# Mutating a nanobody against a PTS EIIA domain

Target, a PTS EIIA type-2 domain-containing protein from Erysipelotrichaceae: MHFDTKEEILDFMIKKLEAENAVKPGFRKSVYKREKIGSTLLENGVAIPHGMPTEVNKTSIVVATLENPVKWSSHWADLIILLAVPENNANEFESMIIELYSLISNTEIIKTIKNAVHVDELL

Starting binder, a nanobody: QVQLVESGGGLVQAGGSLRLSCAASGRTFNVYSMGWFRQAPGKEREFVAAINQMGDITYYADSVKGRFTISRDNAKNTVYLQMNSLKPEDTAVYYCAAGVLSSLYFDSPSSYRYWGQGTQVTVSS

Predicted starting complex, target first:
């Protein structure tokens, strides 16, 4: 499936979480609101969109690699990591994000991920 | 897991300028959204400014817009608050704050998990 916009990618990834009952109905709106207020883009073309913790039933991560970068605010992203973390997992969430960021900060690991799979969920 | 230390506070005359620094120690500074809050005696902590992970998007309380500028240097693990045209009502302890999932409420203290100990800014008339 080809994605032309940030919204298309987010819609696809959020639907995966909704299908697994990992998130509540309000999660979708909270992800879009968060991105509108301030881009979650990190260095190296990686974005970490996320929703309100109160709208999450269980900790979940969805990963998408894009063959063609998509505009993400004023920059471009080709690795999208959607995070769903409930409020009661704050400590585990920080540890998970630190581990994930350490991984994506390694340019050889990012290249391997981008080259290995056109999809999807690595976790 | 990140430790935050503010510096640059002090006594300054109204109309003057100060630059606050917040040095972050620990891992992965780049993953944090950063904020500045302040608290005057007898008042609740109030939002001053925030900046996203890349430093390209900033937010300000209405009371400081046009006078204060938040910035960050990810290579130096430091966030700054440049305060110009200072007024006596800017007198407060200024706190640096860090959060990974700075929710829809980047102006809320609950969005930030890590806090510095604060630096005093006193603006005399």
């Amino acid at each position: 499936m080809h994605f032309d916009t940030k919204e298309e990618i987010l819609d696809f990834m959020i639907k995966k979480l909704e299908a697994e009952n990992a998130v509540k109905p309000g999660f979708r709106k909270s992800v879009y609101k968060r991105e509108k207020i301030g881009s979650t883009l990190l260095e190296n073309g990686v974005a970490i969109p996320h929703g309100m913790p109160t709208e999450v039933n269980k900790t979940s991560i969805v990963v998408a690699t894009l063959e063609n970068p998509v505009k993400w605010s004023s920059h471009w992203a080709d690795l999208i990591i959607l995070l769903a973390v409930p409020e009661n997992n704050a400590n585990e969430f920080e540890s998970m994000i630190i581990e994930l960021y350490s991984l994506i900060s390694n340019t050889e690991i990012i290249k391997t991920i981008k080259n290995a799979v056109h999809v999807d969920e690595l976790l | 897991q990140v430790q935050l230390v503010e510096s640059g506070g002090g006594l300054v005359q109204a109309g003057g300028s100060l630059r606050l620094s917040c040095a972050a120690s620990g891992r992965t500074f780049n993953v944090y959204s950063m904020g500045w809050f302040r608290q005057a005696p007898g008042k609740e902590r109030e939002f001053v400014a925030a900046i996203n992970q890349m430093g390209d998007i900033t937010y300000y309380a209405d009371s400081v817009k046009g006078r204060f500028t938040i910035s960050r240097d990810n290579a130096k693990n430091t966030v700054y608050l440049q305060m110009n045209s200072l007024k006596p009502e800017d007198t407060a302890v200024y706190y640096c704050a860090a959060g990974v999932l700075s929710s829809l409420y980047f102006d809320s203290p609950s969005s930030y998990r890590y806090w510095g100990q604060g630096t005093q800014v006193t603006v005399s008339s």

The site on the target combined helical residues, including Arg34, Ile37, Glu94, Ile97, Ile98 and Tyr101, with loops at Gly38 to Glu43 and His50 to Met52. The nanobody met it with its three binding loops, CDR1, CDR2 and CDR3. Numbering is sequential along each chain, with no antibody scheme applied.

All structures and binding effects here came from computation, not experiment. Each variant was made from the baseline, the best design so far, and compared with it. Mutations are always in the binder.

## 1. Positions 52, 56, 57 and 103

Asparagine 52 went to arginine, aspartate 56 to phenylalanine, isoleucine 57 to threonine and serine 103 to leucine. Asn52 had hydrogen-bonded to the backbone of target Ser39, and Asp56 to target His75. Ile57 had rested on target Gly38 and Ser39, while Ser103 grazed target Arg34 and Met52.

The binder bearing these mutations was predicted to stick less well than the baseline. No reliable pose emerged to explain why.

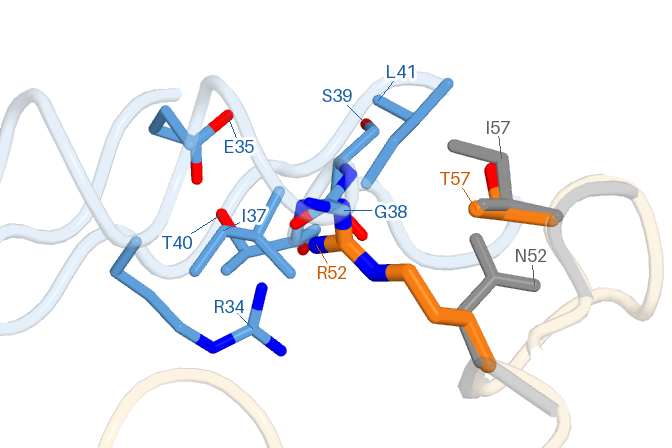
Asparagine 52 to arginine and isoleucine 57 to threonine, laid onto the baseline pose near target Ile37 to Ser39, with old side chains gray, new ones orange and target residues blue. In every panel, a dashed line is a polar contact in that particular model; only those that persist from model to model count as bonds in the text.

## 2. Positions 101 and 103

In CDR3, leucine 101 went to tyrosine and serine 103 to isoleucine. Leu101 had packed against target His50 and Val85, while Ser103 made only glancing contact.

Predicted interaction was disfavoured under this variant. The pose was uncertain, so crowding by the larger side chains remained a guess.

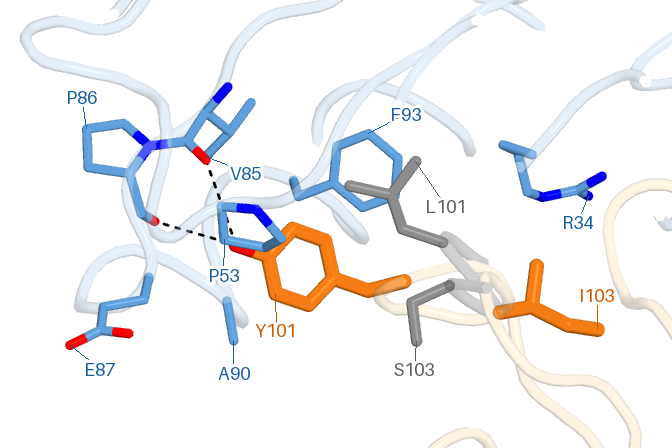
Leucine 101 to tyrosine and serine 103 to isoleucine, with target Arg34, Pro53, Val85 and Phe93.

## 3. Positions 53 and 101

Glutamine 53, which lay against target Leu42, went to histidine, and leucine 101 again went to tyrosine.

The pair weakened predicted binding and gave no trustworthy pose. Suspicion fell on the tyrosine shared with variant 2, though neither variant isolated it.

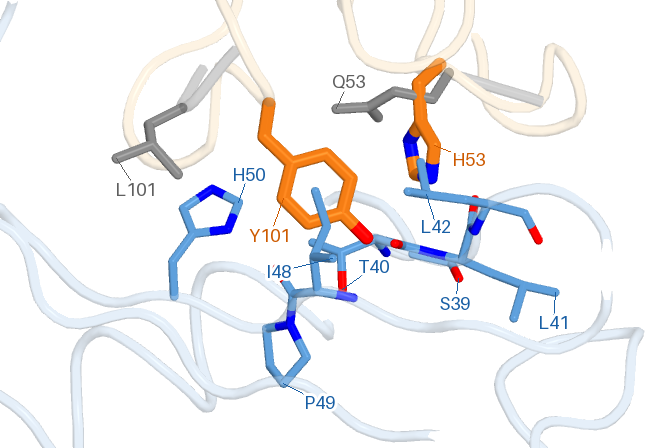
Leucine 101 to tyrosine and glutamine 53 to histidine, laid onto the baseline pose near target Leu41, Leu42 and His50.

## 4. Positions 31, 52, 53 and 104

Valine 31 went to isoleucine, asparagine 52 to phenylalanine, glutamine 53 to histidine and leucine 104 to tyrosine. On the target, Val31 had touched Tyr101, Asn52 the Ser39 backbone, Gln53 Leu42, and Leu104 Ser30, Lys33, Arg34 and Met52.

This binder was predicted to stick better and became the baseline. Ile31 reached target Ile97 and Ile98 as well as Tyr101, Phe52 covered target Ile37 and Gly38, and His53 hydrogen-bonded to the backbone of target Leu41. Tyr104 packed among target Ser30, Arg34, Gly51 and Met52, with hydrogen bonds to the target backbone at Ser30, His50 and Met52. Binder Met54 lost its packing, but fuller coverage elsewhere probably compensated. No single mutation could take the credit.

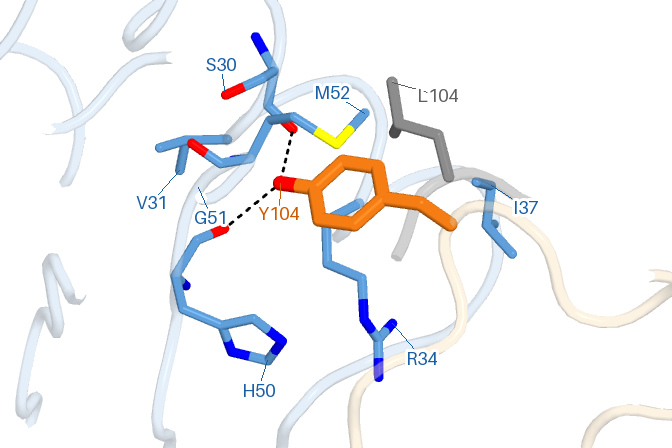
Leucine 104 to tyrosine, with target Ser30, Arg34 and His50 to Met52.

## 5. Position 57

Isoleucine 57, now only brushing target Ile37 and Gly38, went to serine.

Predicted interaction was favoured, and Ser57 was carried forward. It brushed the same residues, while binder Arg113 gained packing against target Glu94. The local contacts did not explain the improvement.

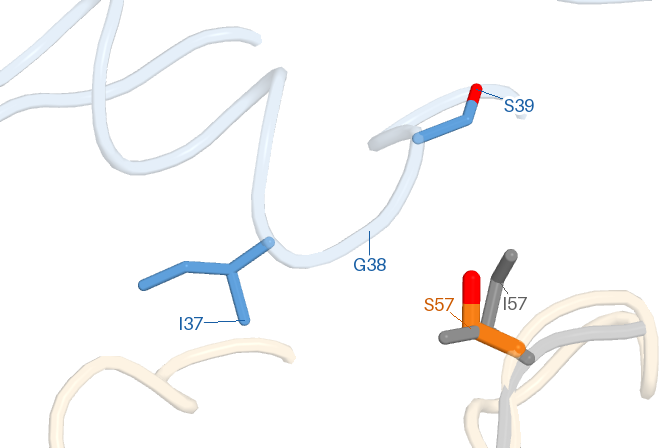
Isoleucine 57 to serine, with target Ile37, Gly38 and Ser39.

## 6. Position 54

Methionine 54, in slight contact with target Leu41, went to isoleucine.

The mutation weakened predicted binding. Ile54 only skimmed target Ser39 and Leu41, while binder Ile31 lost target Ile98 and binder Arg113 lost its packing on target Glu94. Branching near the backbone may have shifted the loop and the binder's seating.

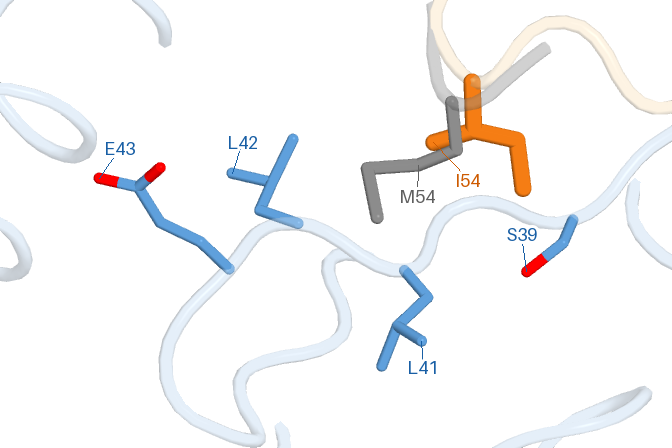
Methionine 54 to isoleucine, with target Ser39, Leu41 and Leu42.

## 7. Positions 52, 102, 103 and 105

Phenylalanine 52 went to methionine, serine 102 to phenylalanine, serine 103 to tyrosine and tyrosine 105 to methionine. Phe52 had covered target Ile37 and Gly38, and Tyr105 target Met52. Both serines had made little contact.

This binder was predicted to stick far less well. Phe102 reached target His50 and Phe93, and Tyr103 target Met52 and Pro53, but both new methionines barely met the target. Binder Tyr104 lost target Ser30 and its hydrogen bond to target His50. The added rings may have displaced CDR3, trading established contacts for new ones.

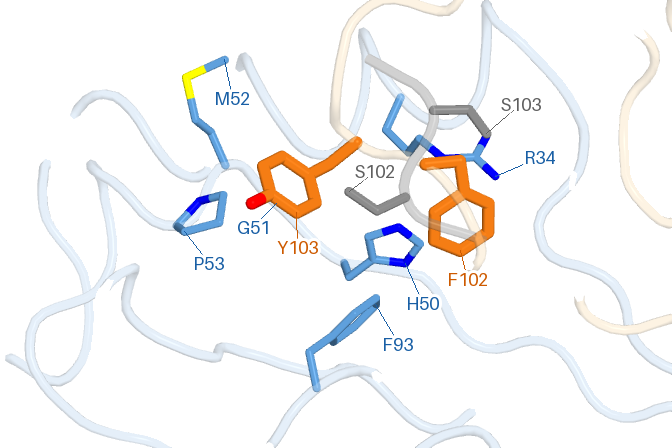
Serine 102 to phenylalanine and serine 103 to tyrosine, with target His50, Met52, Pro53 and Phe93.

## 8. Position 103

Serine 103, which grazed target Arg34 and Ile37, went to alanine.

Predicted interaction was essentially unaffected, and the baseline stood. Ala103 packed on target Arg34, and binder Asn30 gained a hydrogen bond to target Glu43. The serine hydroxyl was apparently dispensable.

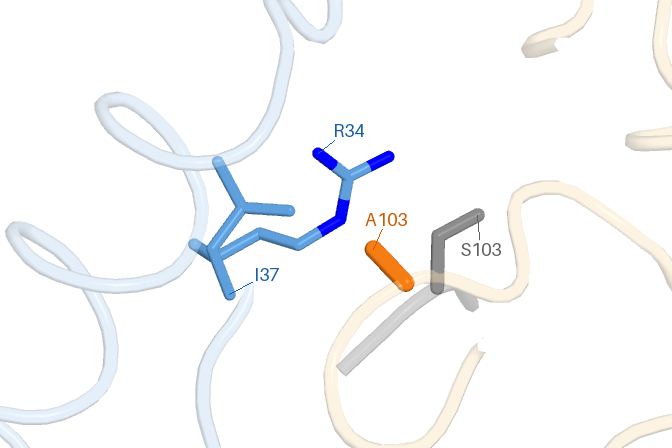
Serine 103 to alanine, with target Arg34 and Ile37.

## 9. Positions 30, 32, 53 and 114

Asparagine 30 and tyrosine 32 each went to isoleucine, histidine 53 to phenylalanine and tyrosine 114 to histidine. All had formed hydrogen bonds: Asn30 to target Tyr101, both tyrosines to target Glu94, and His53 to the target Leu41 backbone.

These mutations greatly weakened predicted binding. Ile30 and Phe53 kept their packing on target Tyr101 and Thr40, respectively, but lost the hydrogen bonds, and Ile32 made no steady contact. His114 still bonded to target Glu94 without packing on it. Stripping polar partners from the target probably contributed, as may the loss of packing by binder Leu101 and Phe106.

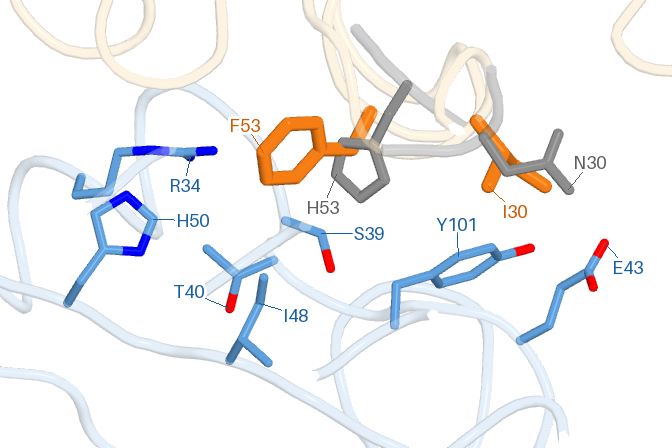
Histidine 53 to phenylalanine and asparagine 30 to isoleucine, with target Thr40, Glu43 and Tyr101.

## 10. Position 101

Leucine 101 went to glutamate. The leucine had packed on target Ile97, and its backbone had hydrogen-bonded to target Arg34.

The binder bearing glutamate was predicted to stick less well. Glu101 formed a salt bridge with target Arg34 but gave up both earlier contacts. The ion pair probably could not repay the lost packing and the cost of pulling a charge out of water.

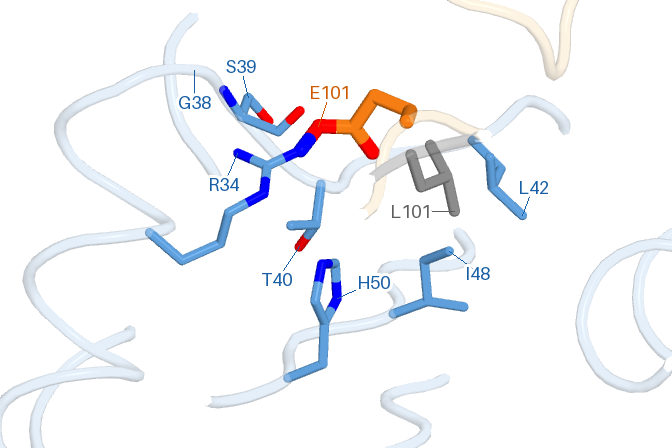
Leucine 101 to glutamate, with target Arg34, Thr40 and His50.

## 11. Position 28

In CDR1, threonine 28, which lay against target Tyr101, went to isoleucine.

Predicted interaction was about the same, so threonine stayed. Ile28 also reached target Ile98, and binder Tyr32 gained packing on target Glu94. Extra nonpolar contact here evidently counted for little.

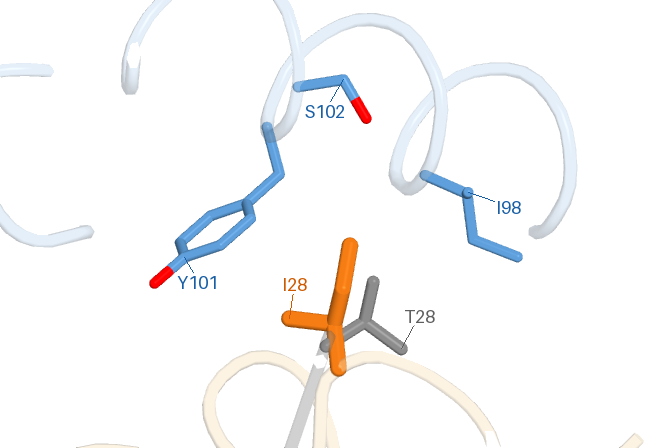
Threonine 28 to isoleucine, with target Ile98 and Tyr101.

## 12. Positions 104 and 113

Tyrosine 104 went to phenylalanine and arginine 113 to lysine. Tyr104 had packed and hydrogen-bonded around target Ser30 and Met52. Arg113 had packed on target Glu94 and formed a salt bridge with it.

The pair left predicted binding roughly unchanged and was not kept. Phe104 preserved the packing without the hydrogen bonds, and Lys113 preserved the salt bridge. Unless their effects cancelled, the ring and the positive charge were what mattered.

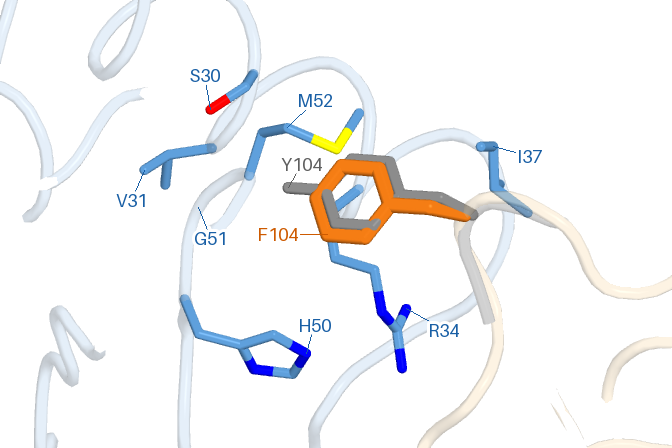
Tyrosine 104 to phenylalanine, with target Ser30, Arg34 and His50 to Met52.

## 13. Position 59

In CDR2, tyrosine 59 went to methionine. The tyrosine had packed against target Ile37 and hydrogen-bonded to its backbone.

This binder was predicted to stick far less well. Met59 scarcely reached target Ile37, and binder Arg113 lost its packing on target Glu94. A flexible chain apparently could not replace a rigid ring that both covered the isoleucine and positioned a hydroxyl.

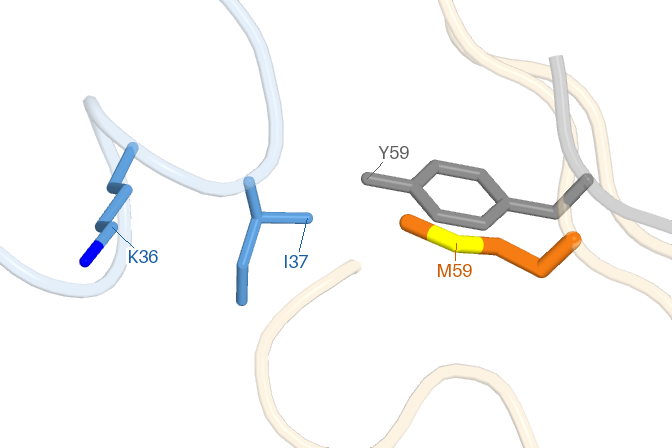
Tyrosine 59 to methionine, with target Lys36 and Ile37.

## 14. Positions 53 and 54

Histidine 53 went to isoleucine and methionine 54 to tyrosine. His53 had packed on target Thr40 and bonded to the target Leu41 backbone, while Met54 made little contact.

Predicted interaction was strongly disfavoured. Tyr54 packed on target Leu41, Leu42 and His75 and bonded to the Leu42 backbone, but Ile53 lost the histidine's contacts and binder Leu101 left target Ile97. As in variant 9, losing the histidine may have mattered, though it was not isolated.

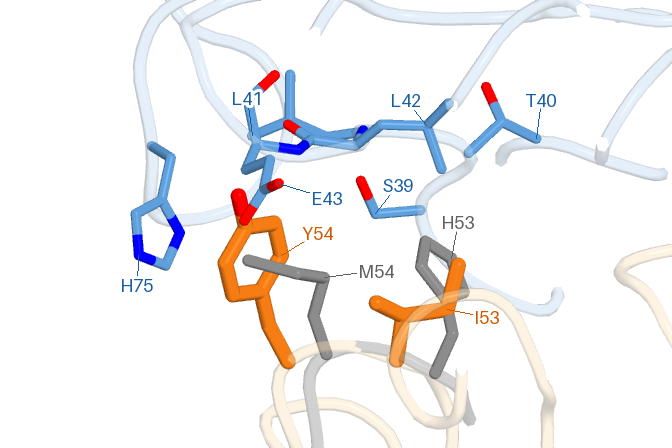
Methionine 54 to tyrosine and histidine 53 to isoleucine, with target Thr40 to Leu42 and His75.

## 15. Positions 28 and 56

Threonine 28 went to proline and aspartate 56 to glutamate. Thr28 had rested on target Tyr101, and Asp56 had only grazed target Ser39.

The pair strengthened predicted binding and entered the baseline. Pro28 kept the same partner, and Glu56 remained peripheral. However, binder Arg27 gained a salt bridge with target Glu94 and packing on target Ile98. Binder Tyr32 now packed on Glu94, while binder Arg113 no longer did. Proline may have shaped CDR1 to present Arg27, but it was not tested alone.

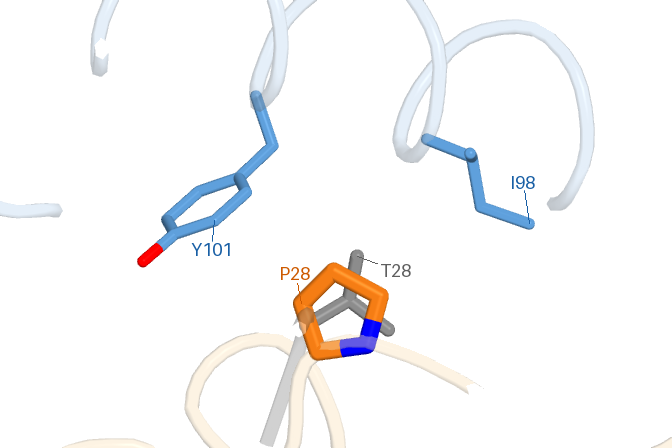
Threonine 28 to proline, with target Ile98 and Tyr101.

## 16. Positions 101 and 113

Leucine 101 went to tyrosine and arginine 113 to lysine. Leu101 had packed on target His50 and Ile97, its backbone bonded to target Arg34. Arg113 had engaged target Asn91 and Glu94.

This binder was predicted to stick far less well. Lys113 kept the polar contacts, but the new tyrosine lay instead on target Pro53, Ala90 and Phe93, and binder Val100 lost target Ile97. Since lysine had been tolerated in variant 12, the ring was the likelier cause.

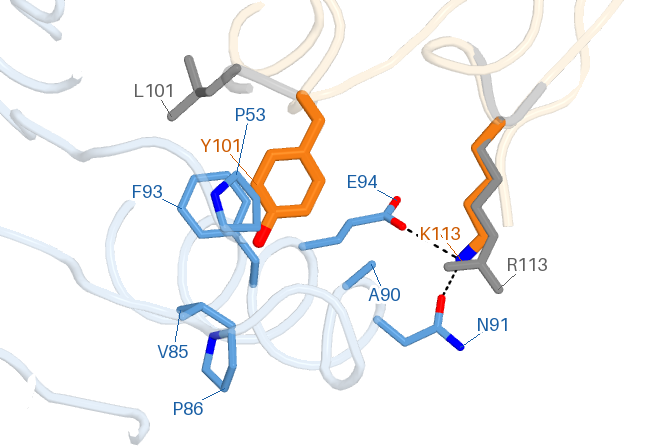
Leucine 101 to tyrosine and arginine 113 to lysine, with the old binder laid onto the new pose near target Pro53, Phe93 and Glu94.

## 17. Positions 54 and 101

Methionine 54, lightly touching target Leu41, went to asparagine. Leucine 101, seated on target His50 and Ile97, went to tyrosine.

Predicted interaction was strongly disfavoured. Asn54 bonded to the backbone of target Ser39 and Leu41, but the tyrosine again lay on target Pro53 and Phe93. Binder Val100 lost target Ile97, and binder Arg27 lost its salt bridge. Every variant with tyrosine here fared worse, suggesting that it was too large for the leucine's place.

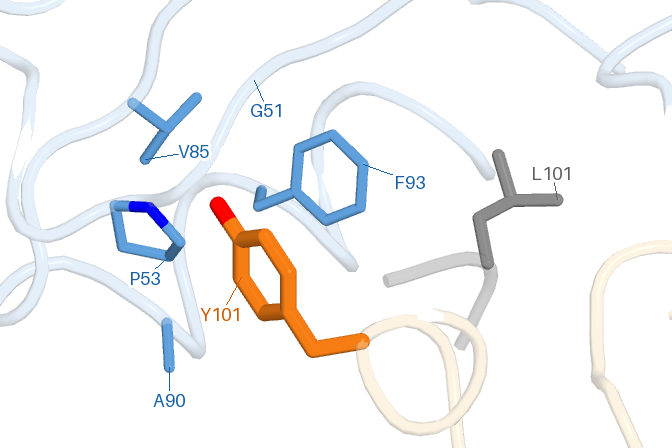
Leucine 101 to tyrosine, with the old binder laid onto the new pose near target Pro53, Val85 and Phe93.

## The resulting design

The best design was variant 15: QVQLVESGGGLVQAGGSLRLSCAASGRPFNIYSMGWFRQAPGKEREFVAAIFHMGESTYYADSVKGRFTISRDNAKNTVYLQMNSLKPEDTAVYYCAAGVLSSYYFDSPSSYRYWGQGTQVTVSS

It carried Pro28, Ile31, Phe52, His53, Glu56, Ser57 and Tyr104. It was predicted to bind far better than the start, with moderate confidence in the modelled interface.

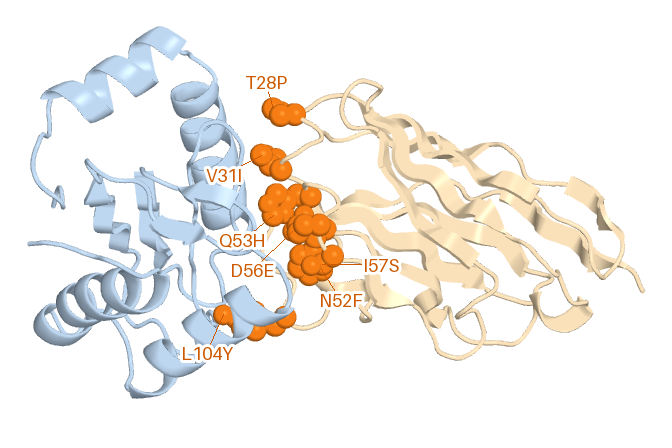
The final complex, with the target pale blue, the binder pale orange and side chains that differ from the start as orange spheres.

## What this target wants

The predictions favoured nonpolar cover for the target's hydrophobic residues. Binder Pro28, Ile31, Val100 and Leu101 shared the helical face bearing target Ile97, Ile98 and Tyr101. Binder Phe52, Tyr59 and Phe106 gathered around target Ile37, with Tyr59 the best supported by a single mutation. Binder position 104 suited an aromatic ring beside target Arg34 and Met52, its hydroxyl apparently optional.

The favoured designs also supplied polar partners. Target Glu94 received positive charges from binder positions 27 and 113 and hydrogen bonds from binder Tyr32 and Tyr114. Binder His53 bonded to the target Leu41 backbone, and binder Asn30 to target Tyr101.

In the binder, the predictions favoured small residues at 57 and 103 and keeping methionine at 54. They argued against tyrosine or glutamate at 101, methionine at 59, added bulk at 102 and 103, and nonpolar replacements for the hydrogen-bonding residues, although much of that evidence came from combined mutations.